# Reading a Nanobody Interface on a DUF934 Protein

The surface to be covered here is mostly helical, with a short loop at one edge. It is chemically mixed: several positively charged arginines stand among greasy patches and polar side chains. It belongs to a DUF934 domain-containing protein from Paracoccaceae, and the sequence shown may be one domain of it.

Target sequence: MTQLITRDGFVAETWPATGHIFDFDAYWLGHDLPEEEPLGVRLDVAQDAADIVPWFERLSLVVIPFASSADGRGFSLARQLRQLGYKGRIRAEGHVLVDQFRAALRVGIDEVEISDDQAARNPEEQWLAVSLSQSYQQRLFAAE

The binder is a nanobody of 112 residues, which reaches its target mainly through three loops: CDR1, CDR2 and CDR3.

Starting binder sequence: EVQLVESGGGLVQAGGSLRLSCVASGITISDDIMAWYRQPPGNERDWVATIFLNNIDYADSVKGRFTVSRDNAKNTLYLQMNSLEPEDTATYYCWDIEDDIWGQGTLVTVSS

Modelled complex:
């Protein structure tokens, strides 16, 4: 079992049980997009975000797997998707620490999927405490 | 004004070393996810390294040769580049991913 955490705390999964999340790979370059709705895609952190642009109007969910908490490429990918104009949901899946949650939200990730074991170790209030933006204070304190 | 300013680039022979600096002003970068990217002439920007808190991740092509560090007192991010090769020739950029701010870049040229 897993738990989704958003800016608003722990939330229920809304992706339909019958829905499909396609693994993106070279096959989809130059082929028609899948017909399924809602349409989701799972990316590798090394994926060129520009390759996903043809999917943007159809996509309801992008999943970015984090194989380890040291892998910063997932944050870069999320930011790049937003810069290219993706407006749908972005989910981080896997090894995201509580103290990384603010950065995840700021780069445009909407939700993090954590294991039940991690939810037990890091309850909702810890995620909510770090989700408060410190950008305003960072800008004020960094003013020269 | 919020700025990232890279410095330390230049011409170096293969096998040499350089240390790049990225000085931030207008923001504090100590808690931000930061990255180094490079753009070889005529090519796209390539990821070099990412740092967030105590976690640092490197592209395979630079592991063991490049080291990222941060000096919070100086609000500065560093890239120590050792054992430089001609394929490391590029303009190097620092990026504050959380605030989406790029530096202007510093050119590194590695001659054979």
């Amino acid at each position: 079992m897993t738990q989704l955490i958003t800016r608003d705390g722990f939330v229920a999964e809304t992706w339909p049980a019958t829905g499909h999340i396609f693994d993106f790979d070279a096959y989809w370059l130059g082929h028609d997009l899948p017909e399924e709705e809602p349409l989701g895609v799972r990316l590798d952190v090394a994926q060129d975000a520009a390759d996903i642009v043809p999917w943007f109007e159809r996509l309801s969910l992008v999943v970015i797997p984090f194989a380890s908490s040291a892998d910063g490429r997932g944050f870069s990918l999320a930011r790049q998707l937003r810069q290219l104009g993706y407006k749908g949901r972005i989910r981080a899946e896997g090894h995201v620490l509580v103290d990384q949650f603010r950065a995840a939200l700021r780069v445009g990730i909407d939700e993090v999927e954590i294991s039940d074991d991690q939810a037990a170790r890091n309850p909702e209030e810890q995620w909510l405490a770090v989700s408060l933006s410190q950008s305003y204070q960072q800008r004020l304190f960094a003013a020269e | 004004e919020v700025q990232l300013v890279e410095s330390g680039g230049g011409l170096v022979q293969a096998g040499g070393s350089l240390r790049l600096s990225c000085v931030a002003s207008g923001i504090t970068i100590s808690d931000d996810i930061m990255a180094w990217y490079r753009q070889p002439p005529g090519n796209e920007r390539d990821w070099v390294a990412t740092i967030f808190l105590n976690n640092i991740d490197y592209a395979d092509s630079v592991k063991g040769r490049f080291t990222v560090s941060r000096d919070n007192a100086k609000n500065t991010l560093y890239l120590q580049m050792n054992s430089l090769e001609p394929e490391d020739t590029a303009t190097y950029y620092c990026w504050d991913i959380e605030d989406d701010i790029w530096g202007q870049g510093t050119l590194v040229t590695v001659s054979s």

On the target, the loop part of the site is S69, A70 and D71. The helices supply G72, R73, F75, S76, R79, Q80, Q83, Q100, R102, A103, R106, V107 and R139. Structures and binding outcomes alike are computer predictions; nothing here has been measured. The starting binder has no reliable modelled pose, so its contacts can't be read. Each step changes the current lead, and a variant replaces it only if it is predicted to bind better.

## 1. Positions 27, 31 and 97

What's the verdict on I to V at position 27, D to Y at position 31 and I to L at position 97? Unfavourable, with weaker predicted binding. The first two mutations sit in CDR1 and the third in CDR3. Two swap one greasy side chain for another, while D31Y trades a negative charge for an aromatic ring. Neither binder has a dependable pose, so the contacts can't explain the drop. The starting binder remains the current lead.

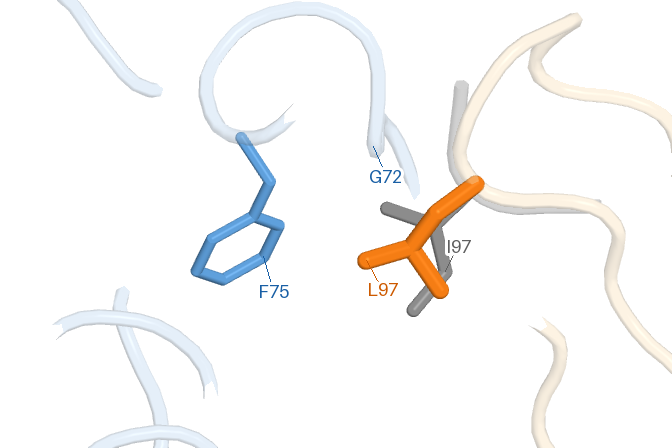
Close-up of I97L near the target's G72 and F75, with the old side chain gray, the new one orange and the target's residues blue. In every panel, a dashed line is a polar contact in that particular model; some don't hold up in repeat predictions, and the text doesn't count them.

## 2. Positions 99 and 100

I'm tempted to drop D to T at position 99 with D to R at position 100. Would that mean missing a better binder? No, drop the pair; predicted binding declines. These CDR3 mutations remove two negative charges and add a positive one. On a surface with several arginines, the added positive charge may be unwelcome, though no trustworthy pose shows where it lands. The lead is unchanged.

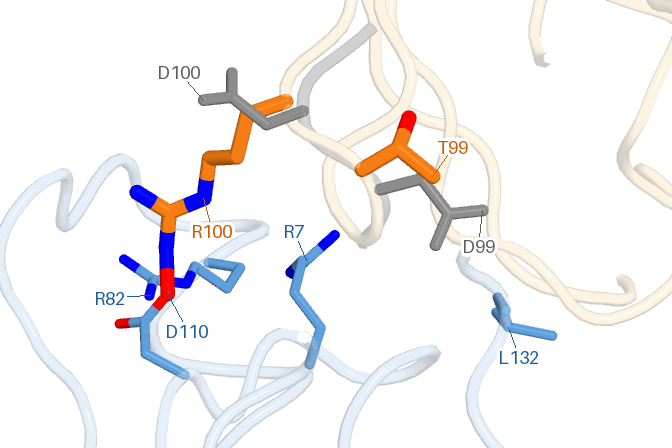
Close-up of D99T and D100R, with the target's R7, R82, D110 and L132.

## 3. Positions 95 and 97

Do W to F at position 95 and I to V at position 97 strengthen how the binder holds onto the target? No, binding is predicted to get weaker. Both CDR3 mutations keep a greasy character but trim bulk. Lost bulk may matter, but with no firm pose before or after, that stays a guess. The starting binder is still the lead.

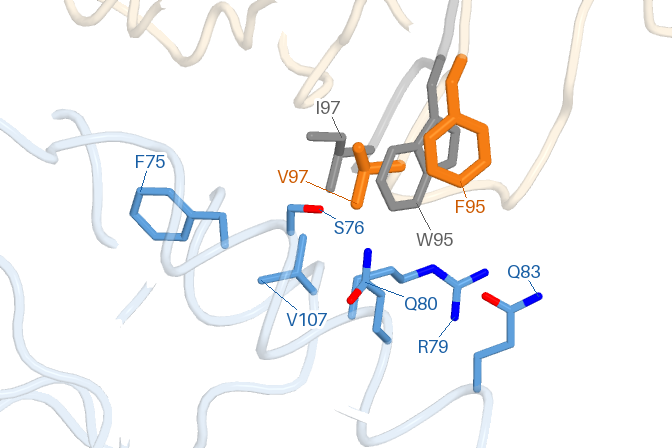
Close-up of W95F and I97V, with the target's F75, S76, R79, Q80, Q83 and V107.

## 4. Positions 52 and 100

Are F to L at position 52 and D to N at position 100 harmful or helpful? Helpful, apparently: the model predicts better binding. A readable interface now appears. In CDR2, L52 rests against the target's F75 and Q100; in CDR3, N100 sits against Q83. Asparagine's uncharged, polar side chain plausibly suits polar Q83, but the two mutations arrive together and can't be credited separately. Both carry forward in the new current lead.

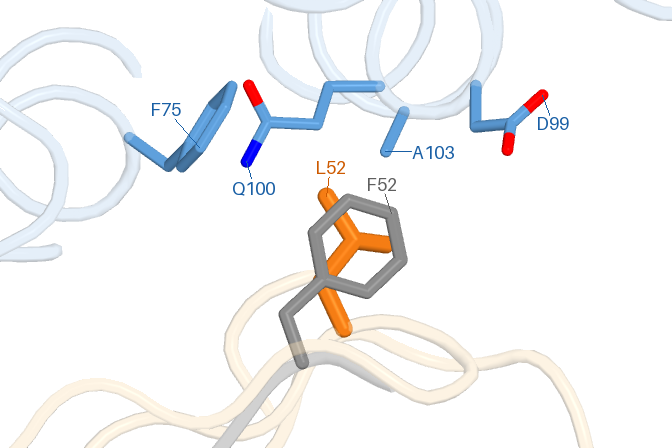
Close-up of F52L, with the target's F75, D99, Q100 and A103.

## 5. Positions 97 and 98

What is the expected affinity change for the variant with I to V at position 97 and E to Y at position 98? A large decrease. In the lead, I97 lies against the target's S76 and R79, and its backbone hydrogen-bonds to R79. E98 also makes a backbone hydrogen bond to R79, and its side chain forms a salt bridge with R106. The variant has no dependable pose. Tyrosine lacks glutamate's negative charge, a likely part of the loss. The lead stands.

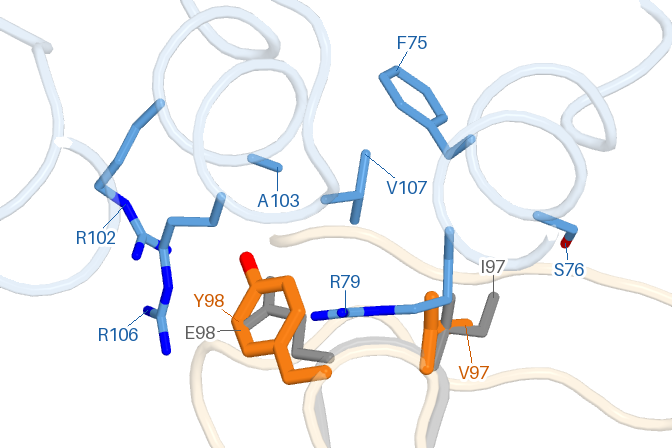
Close-up of I97V and E98Y, with the target's F75, S76, R79, R102, A103, R106 and V107.

## 6. Positions 53 and 97

What's the verdict on L to Y at position 53 and I to S at position 97? Unfavourable, with weaker predicted binding. L53, in CDR2, only grazes the target's D99, whereas I97 is well seated against S76 and R79. Serine is smaller and more polar than isoleucine, so it probably fills that spot less well. The variant's own contacts can't be read, and the lead doesn't change.

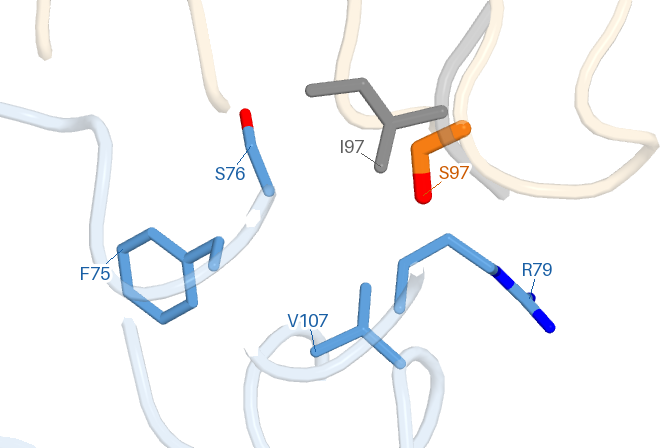
Close-up of I97S, with the target's F75, S76, R79 and V107.

## 7. Positions 98 and 100

I'm tempted to drop E to D at position 98 with N to D at position 100. Would that mean missing a better binder? No, drop them; binding is predicted to decline. E98 pairs with the target's R106, and N100 lies beside Q83. Aspartate keeps the charge at 98 but is shorter, which may leave it less able to reach R106. At 100, the mutation restores the starting residue. No clear pose emerges, and the lead stays.

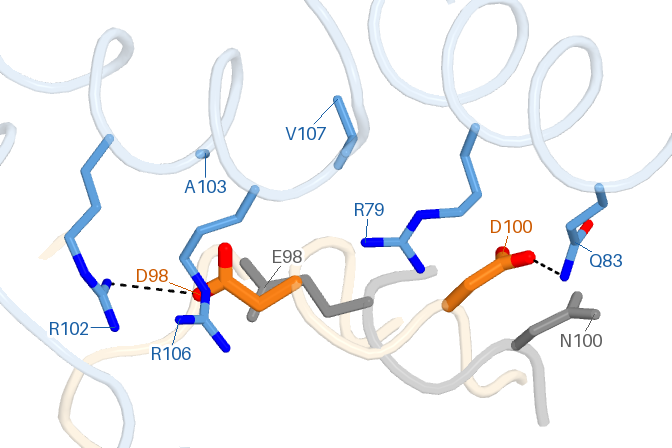
Close-up of E98D and N100D, with the target's R79, Q83, R102, A103, R106 and V107.

## 8. Positions 32, 57 and 100

Do D to F at position 32, D to E at position 57 and N to V at position 100 strengthen how the binder holds onto the target? No, predicted binding gets much weaker. In the lead, D32 in CDR1 has no lasting contact, and D57 in CDR2 lightly brushes the target's A70, D71 and G72. N100 has the firmer place, against Q83. Valine can't match asparagine's polarity there, which may contribute. The current lead holds.

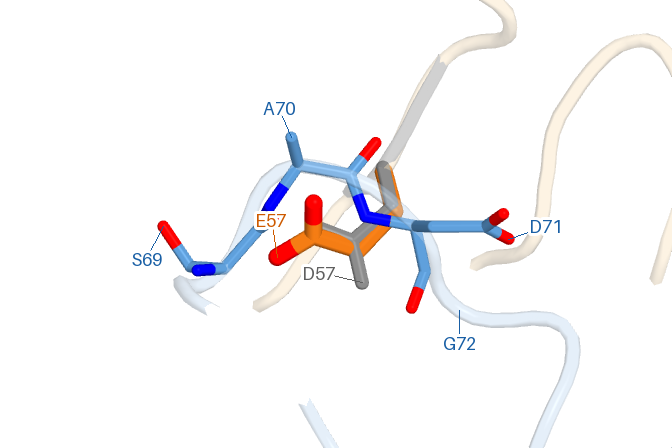
Close-up of D57E, with the target's S69, A70, D71 and G72.

## 9. Positions 32, 33 and 98

Are D to Q at position 32, I to A at position 33 and E to Y at position 98 harmful or helpful? Harmful, apparently, with a large predicted loss. I33, in CDR1, nestles against the target's F75 and A103, while E98 holds R106 through opposite charges. Alanine offers less greasy surface and tyrosine no negative charge, so both contacts are probably weakened. The variant's pose is unresolved, and the lead remains.

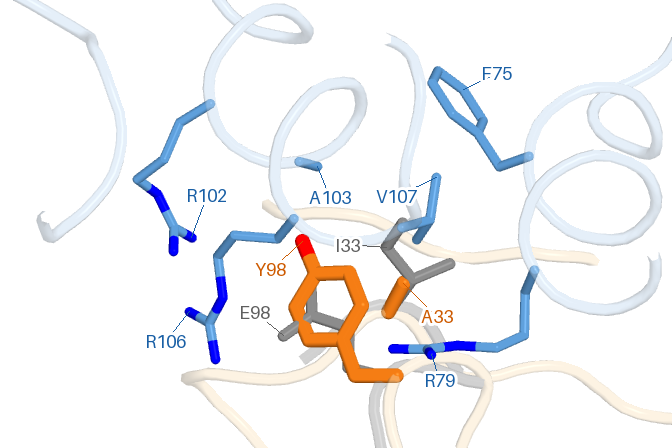
Close-up of I33A and E98Y, with the target's F75, R79, R102, A103, R106 and V107.

## 10. Positions 28, 53 and 55

What is the expected affinity change for the variant with T to D at position 28, L to G at position 53 and N to S at position 55? A large decrease. Yet these positions do little in the lead: T28 has no stable contact, L53 skims the target's D99, and N55 skims Q100. Such slight contacts don't account for so large a drop, and the variant gives no clear pose to consult. The lead is kept.

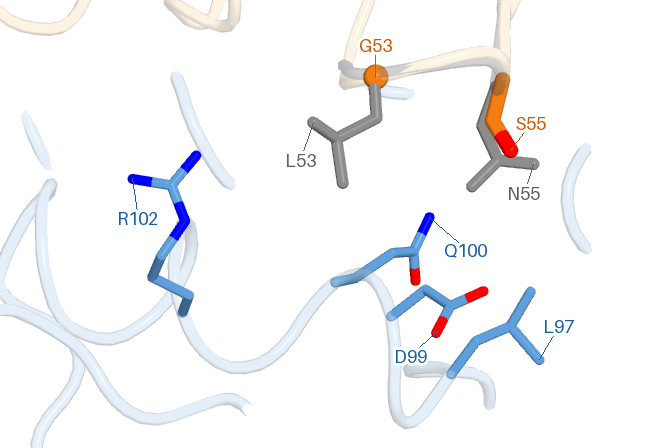
Close-up of L53G and N55S, with the target's L97, D99, Q100 and R102.

## 11. Positions 33 and 100

What's the verdict on I to G at position 33 and N to T at position 100? Unfavourable, with far weaker predicted binding. Glycine has no side chain to replace the isoleucine that rests on the target's F75 and A103, a likely source of trouble. N100's contact with Q83 is also put at risk, so the blame can't be divided. The lead survives.

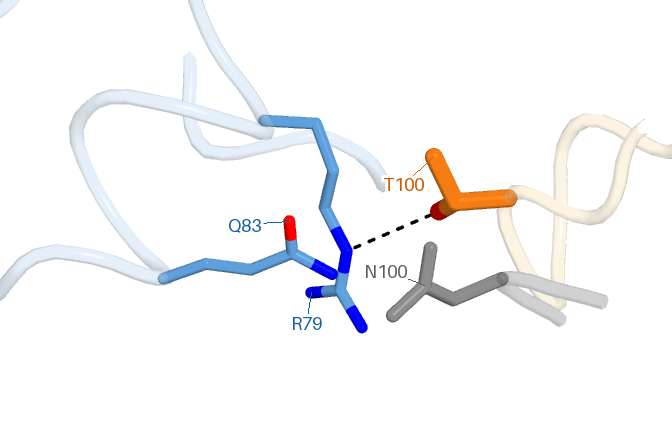
Close-up of N100T, with the target's R79 and Q83.

## 12. Positions 50 and 57

I'm tempted to drop T to N at position 50 with D to Y at position 57. Would that mean missing a better binder? No, drop them; predicted binding declines. Both sit in CDR2, where T50 lies against the target's G72 and D57 lightly meets A70, D71 and G72. Tyrosine is much bulkier than aspartate and may crowd this edge, but no settled pose confirms it. The lead is unchanged.

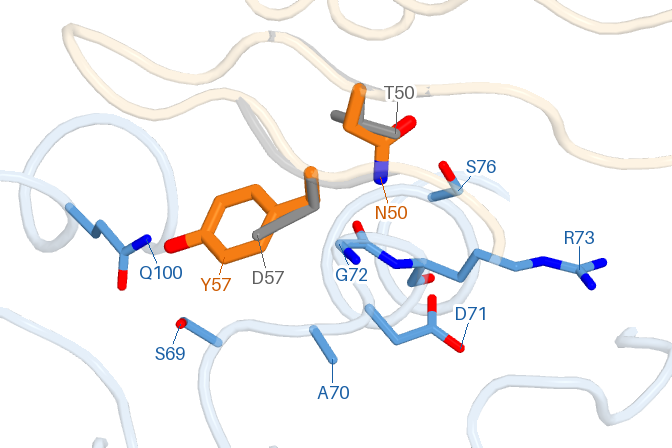
Close-up of T50N and D57Y, with the target's S69, A70, D71, G72, R73, S76 and Q100.

## 13. Positions 30, 33 and 57

Do S to A at position 30, I to V at position 33 and D to L at position 57 strengthen how the binder holds onto the target? Yes, by a large predicted margin. The pose shifts. V33 now sits against the target's A103 and V107 instead of F75 and A103, and L57 settles on A70. Elsewhere, Y37 gains a hydrogen bond to S76, and I97 trades S76 for V107. Position 30 touches nothing steadily before or after. A compact, greasy leucine plausibly suits A70 better than charged aspartate does, but the mutations aren't tested apart. All three join the new current lead.

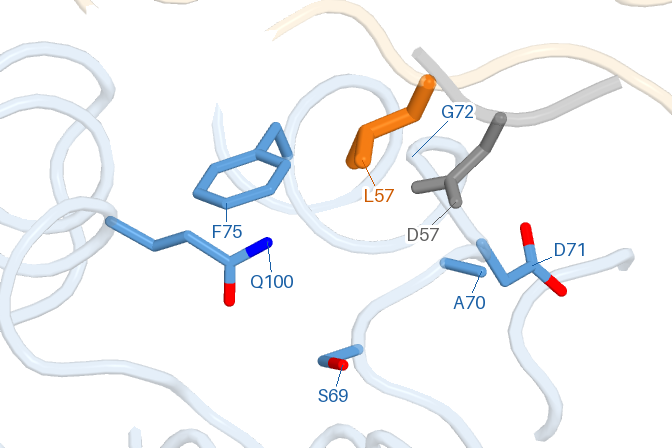
Close-up of D57L, with the target's S69, A70, D71, G72, F75 and Q100.

## 14. Positions 52 and 57

Are L to H at position 52 and L to W at position 57 harmful or helpful? Harmful, apparently, and the predicted loss is large. H52 leaves the target's F75 and Q100 for R102 and A103. W57 keeps A70, adds D71, G72, F75 and Q100, and hydrogen-bonds to the backbone of S69. More contact, then, doesn't guarantee stronger predicted binding. Polar histidine may be a poorer partner than leucine for this greasy patch. The lead stays.

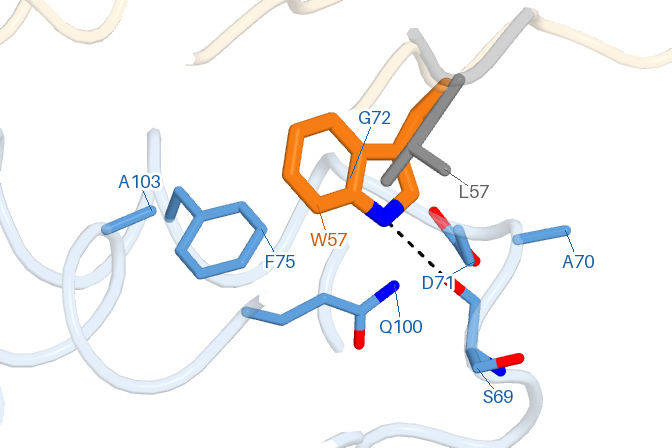
Close-up of L57W, with the target's S69, A70, D71, G72, F75, Q100 and A103.

## 15. Positions 53, 54 and 57

What is the expected affinity change for the variant with L to M at position 53, N to E at position 54 and L to H at position 57? A large decrease. M53 and E54 lose the faint touches their predecessors made to the target's R102 and D99, and H57 moves from A70 to D71. The pose shifts too: V33 swaps A103 and V107 for F75, and Y37 loses its hydrogen bond to S76. New contacts from N55 to A70 and I97 to S76 evidently don't compensate. The lead is retained.

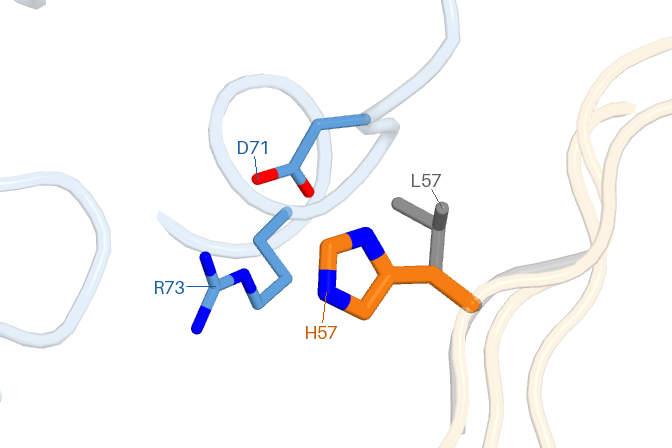
Close-up of L57H, with the target's D71 and R73.

## 16. Positions 55 and 56

What's the verdict on N to S at position 55 and I to T at position 56? Favourable: binding is predicted to improve. The contacts don't say why. N55 only grazes the target's D99 and Q100, S55 loses even that, and position 56 has no steady contact in either version. Both mutations carry forward in the new current lead.

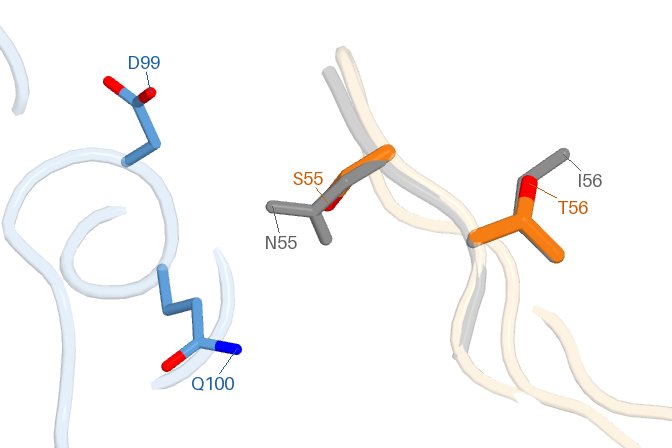
Close-up of N55S and I56T, with the target's D99 and Q100.

## 17. Positions 52 and 99

I'm tempted to drop L to K at position 52 with D to N at position 99. Would that mean missing a better binder? No, drop them; predicted binding declines sharply. L52 sits against the target's F75 and Q100, while D99 in CDR3 forms a salt bridge with R139. Asparagine has no charge and can't keep that bridge, a probable part of the loss. Lysine also puts a charge where a greasy side chain was. The lead holds.

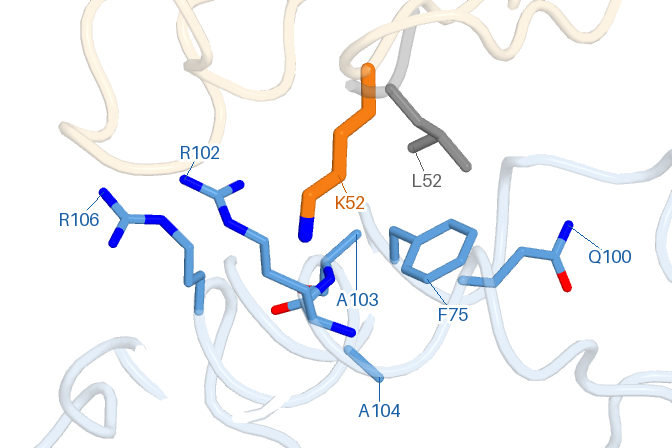
Close-up of L52K, with the target's F75, Q100, R102, A103, A104 and R106.

## 18. Positions 31, 50 and 57

Do D to T at position 31, T to V at position 50 and L to Q at position 57 strengthen how the binder holds onto the target? No, binding is predicted to become far weaker. D31 hydrogen-bonds to the target's R102 through its backbone, T50 grazes G72, and L57 rests on A70. Polar glutamine is probably a poorer match for A70 than leucine, though three mutations share the result. The lead is not replaced.

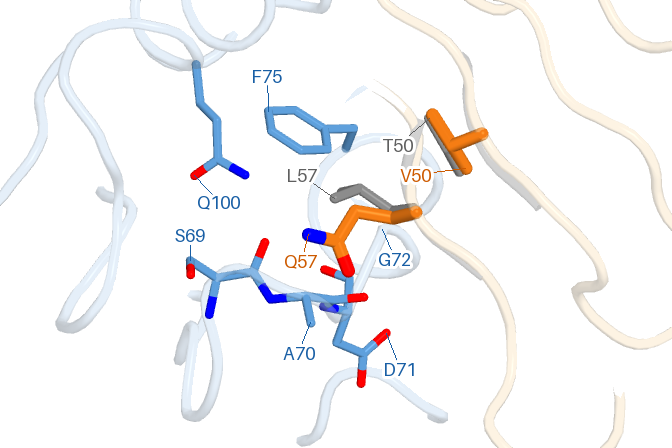
Close-up of T50V and L57Q, with the target's S69, A70, D71, G72, F75 and Q100.

## The design that remains

The lead from step 16 is the overall best, with a large predicted gain over the start and a confidently modelled interface. It carries S30A, I33V, F52L, N55S, I56T, D57L and D100N.

Final binder sequence: EVQLVESGGGLVQAGGSLRLSCVASGITIADDVMAWYRQPPGNERDWVATILLNSTLYADSVKGRFTVSRDNAKNTLYLQMNSLEPEDTATYYCWDIEDNIWGQGTLVTVSS

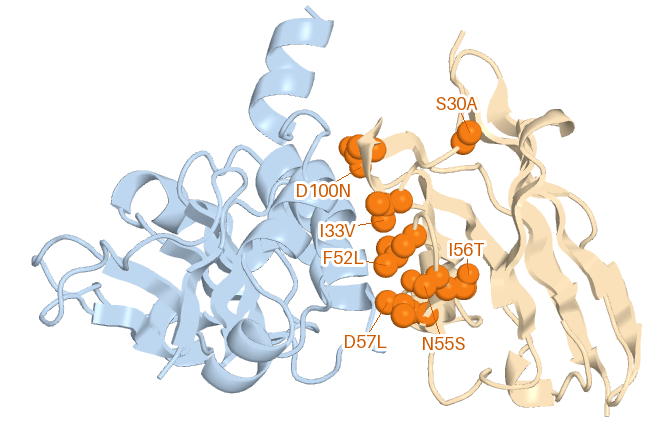
The whole final complex, with the target pale blue, the binder pale orange and the side chains that differ from the start shown as orange spheres.

## What this target wants from a binder

The predictions favor negative charge opposite the target's arginines. In the final model, E98 pairs with R106, as does D32, and D99 pairs with R139. Every replacement tried at these three positions ranks worse, including the shorter aspartate at 98, though always alongside other mutations.

They also favor greasy side chains of the right size. Position 33 wants a medium one against A103 and V107: valine is in the best design, while alanine and glycine appear only in losing variants. Leucine at 52 suits F75 and Q100, where histidine and lysine fare badly. Leucine at 57 suits A70; acidic, polar and bulky aromatic alternatives all sit in weaker designs. I97 lies against R79 and V107, and valine, leucine and serine bring no gain there. W95, against S76 and Q80, is best kept.

At position 100, asparagine is the favored choice, packing against R79 and Q83 and hydrogen-bonding to Q83. Aspartate, arginine, valine and threonine all appear in lower-ranked designs.

What to avoid, then, is losing acidic groups near the arginines, shrinking the greasy contacts, or adding bulk at 57 merely to touch more of the target. Because every step combines mutations, these are well-supported leanings rather than isolated effects. The gain from positions 55 and 56 remains unexplained, a reminder that contacts tell only part of the story.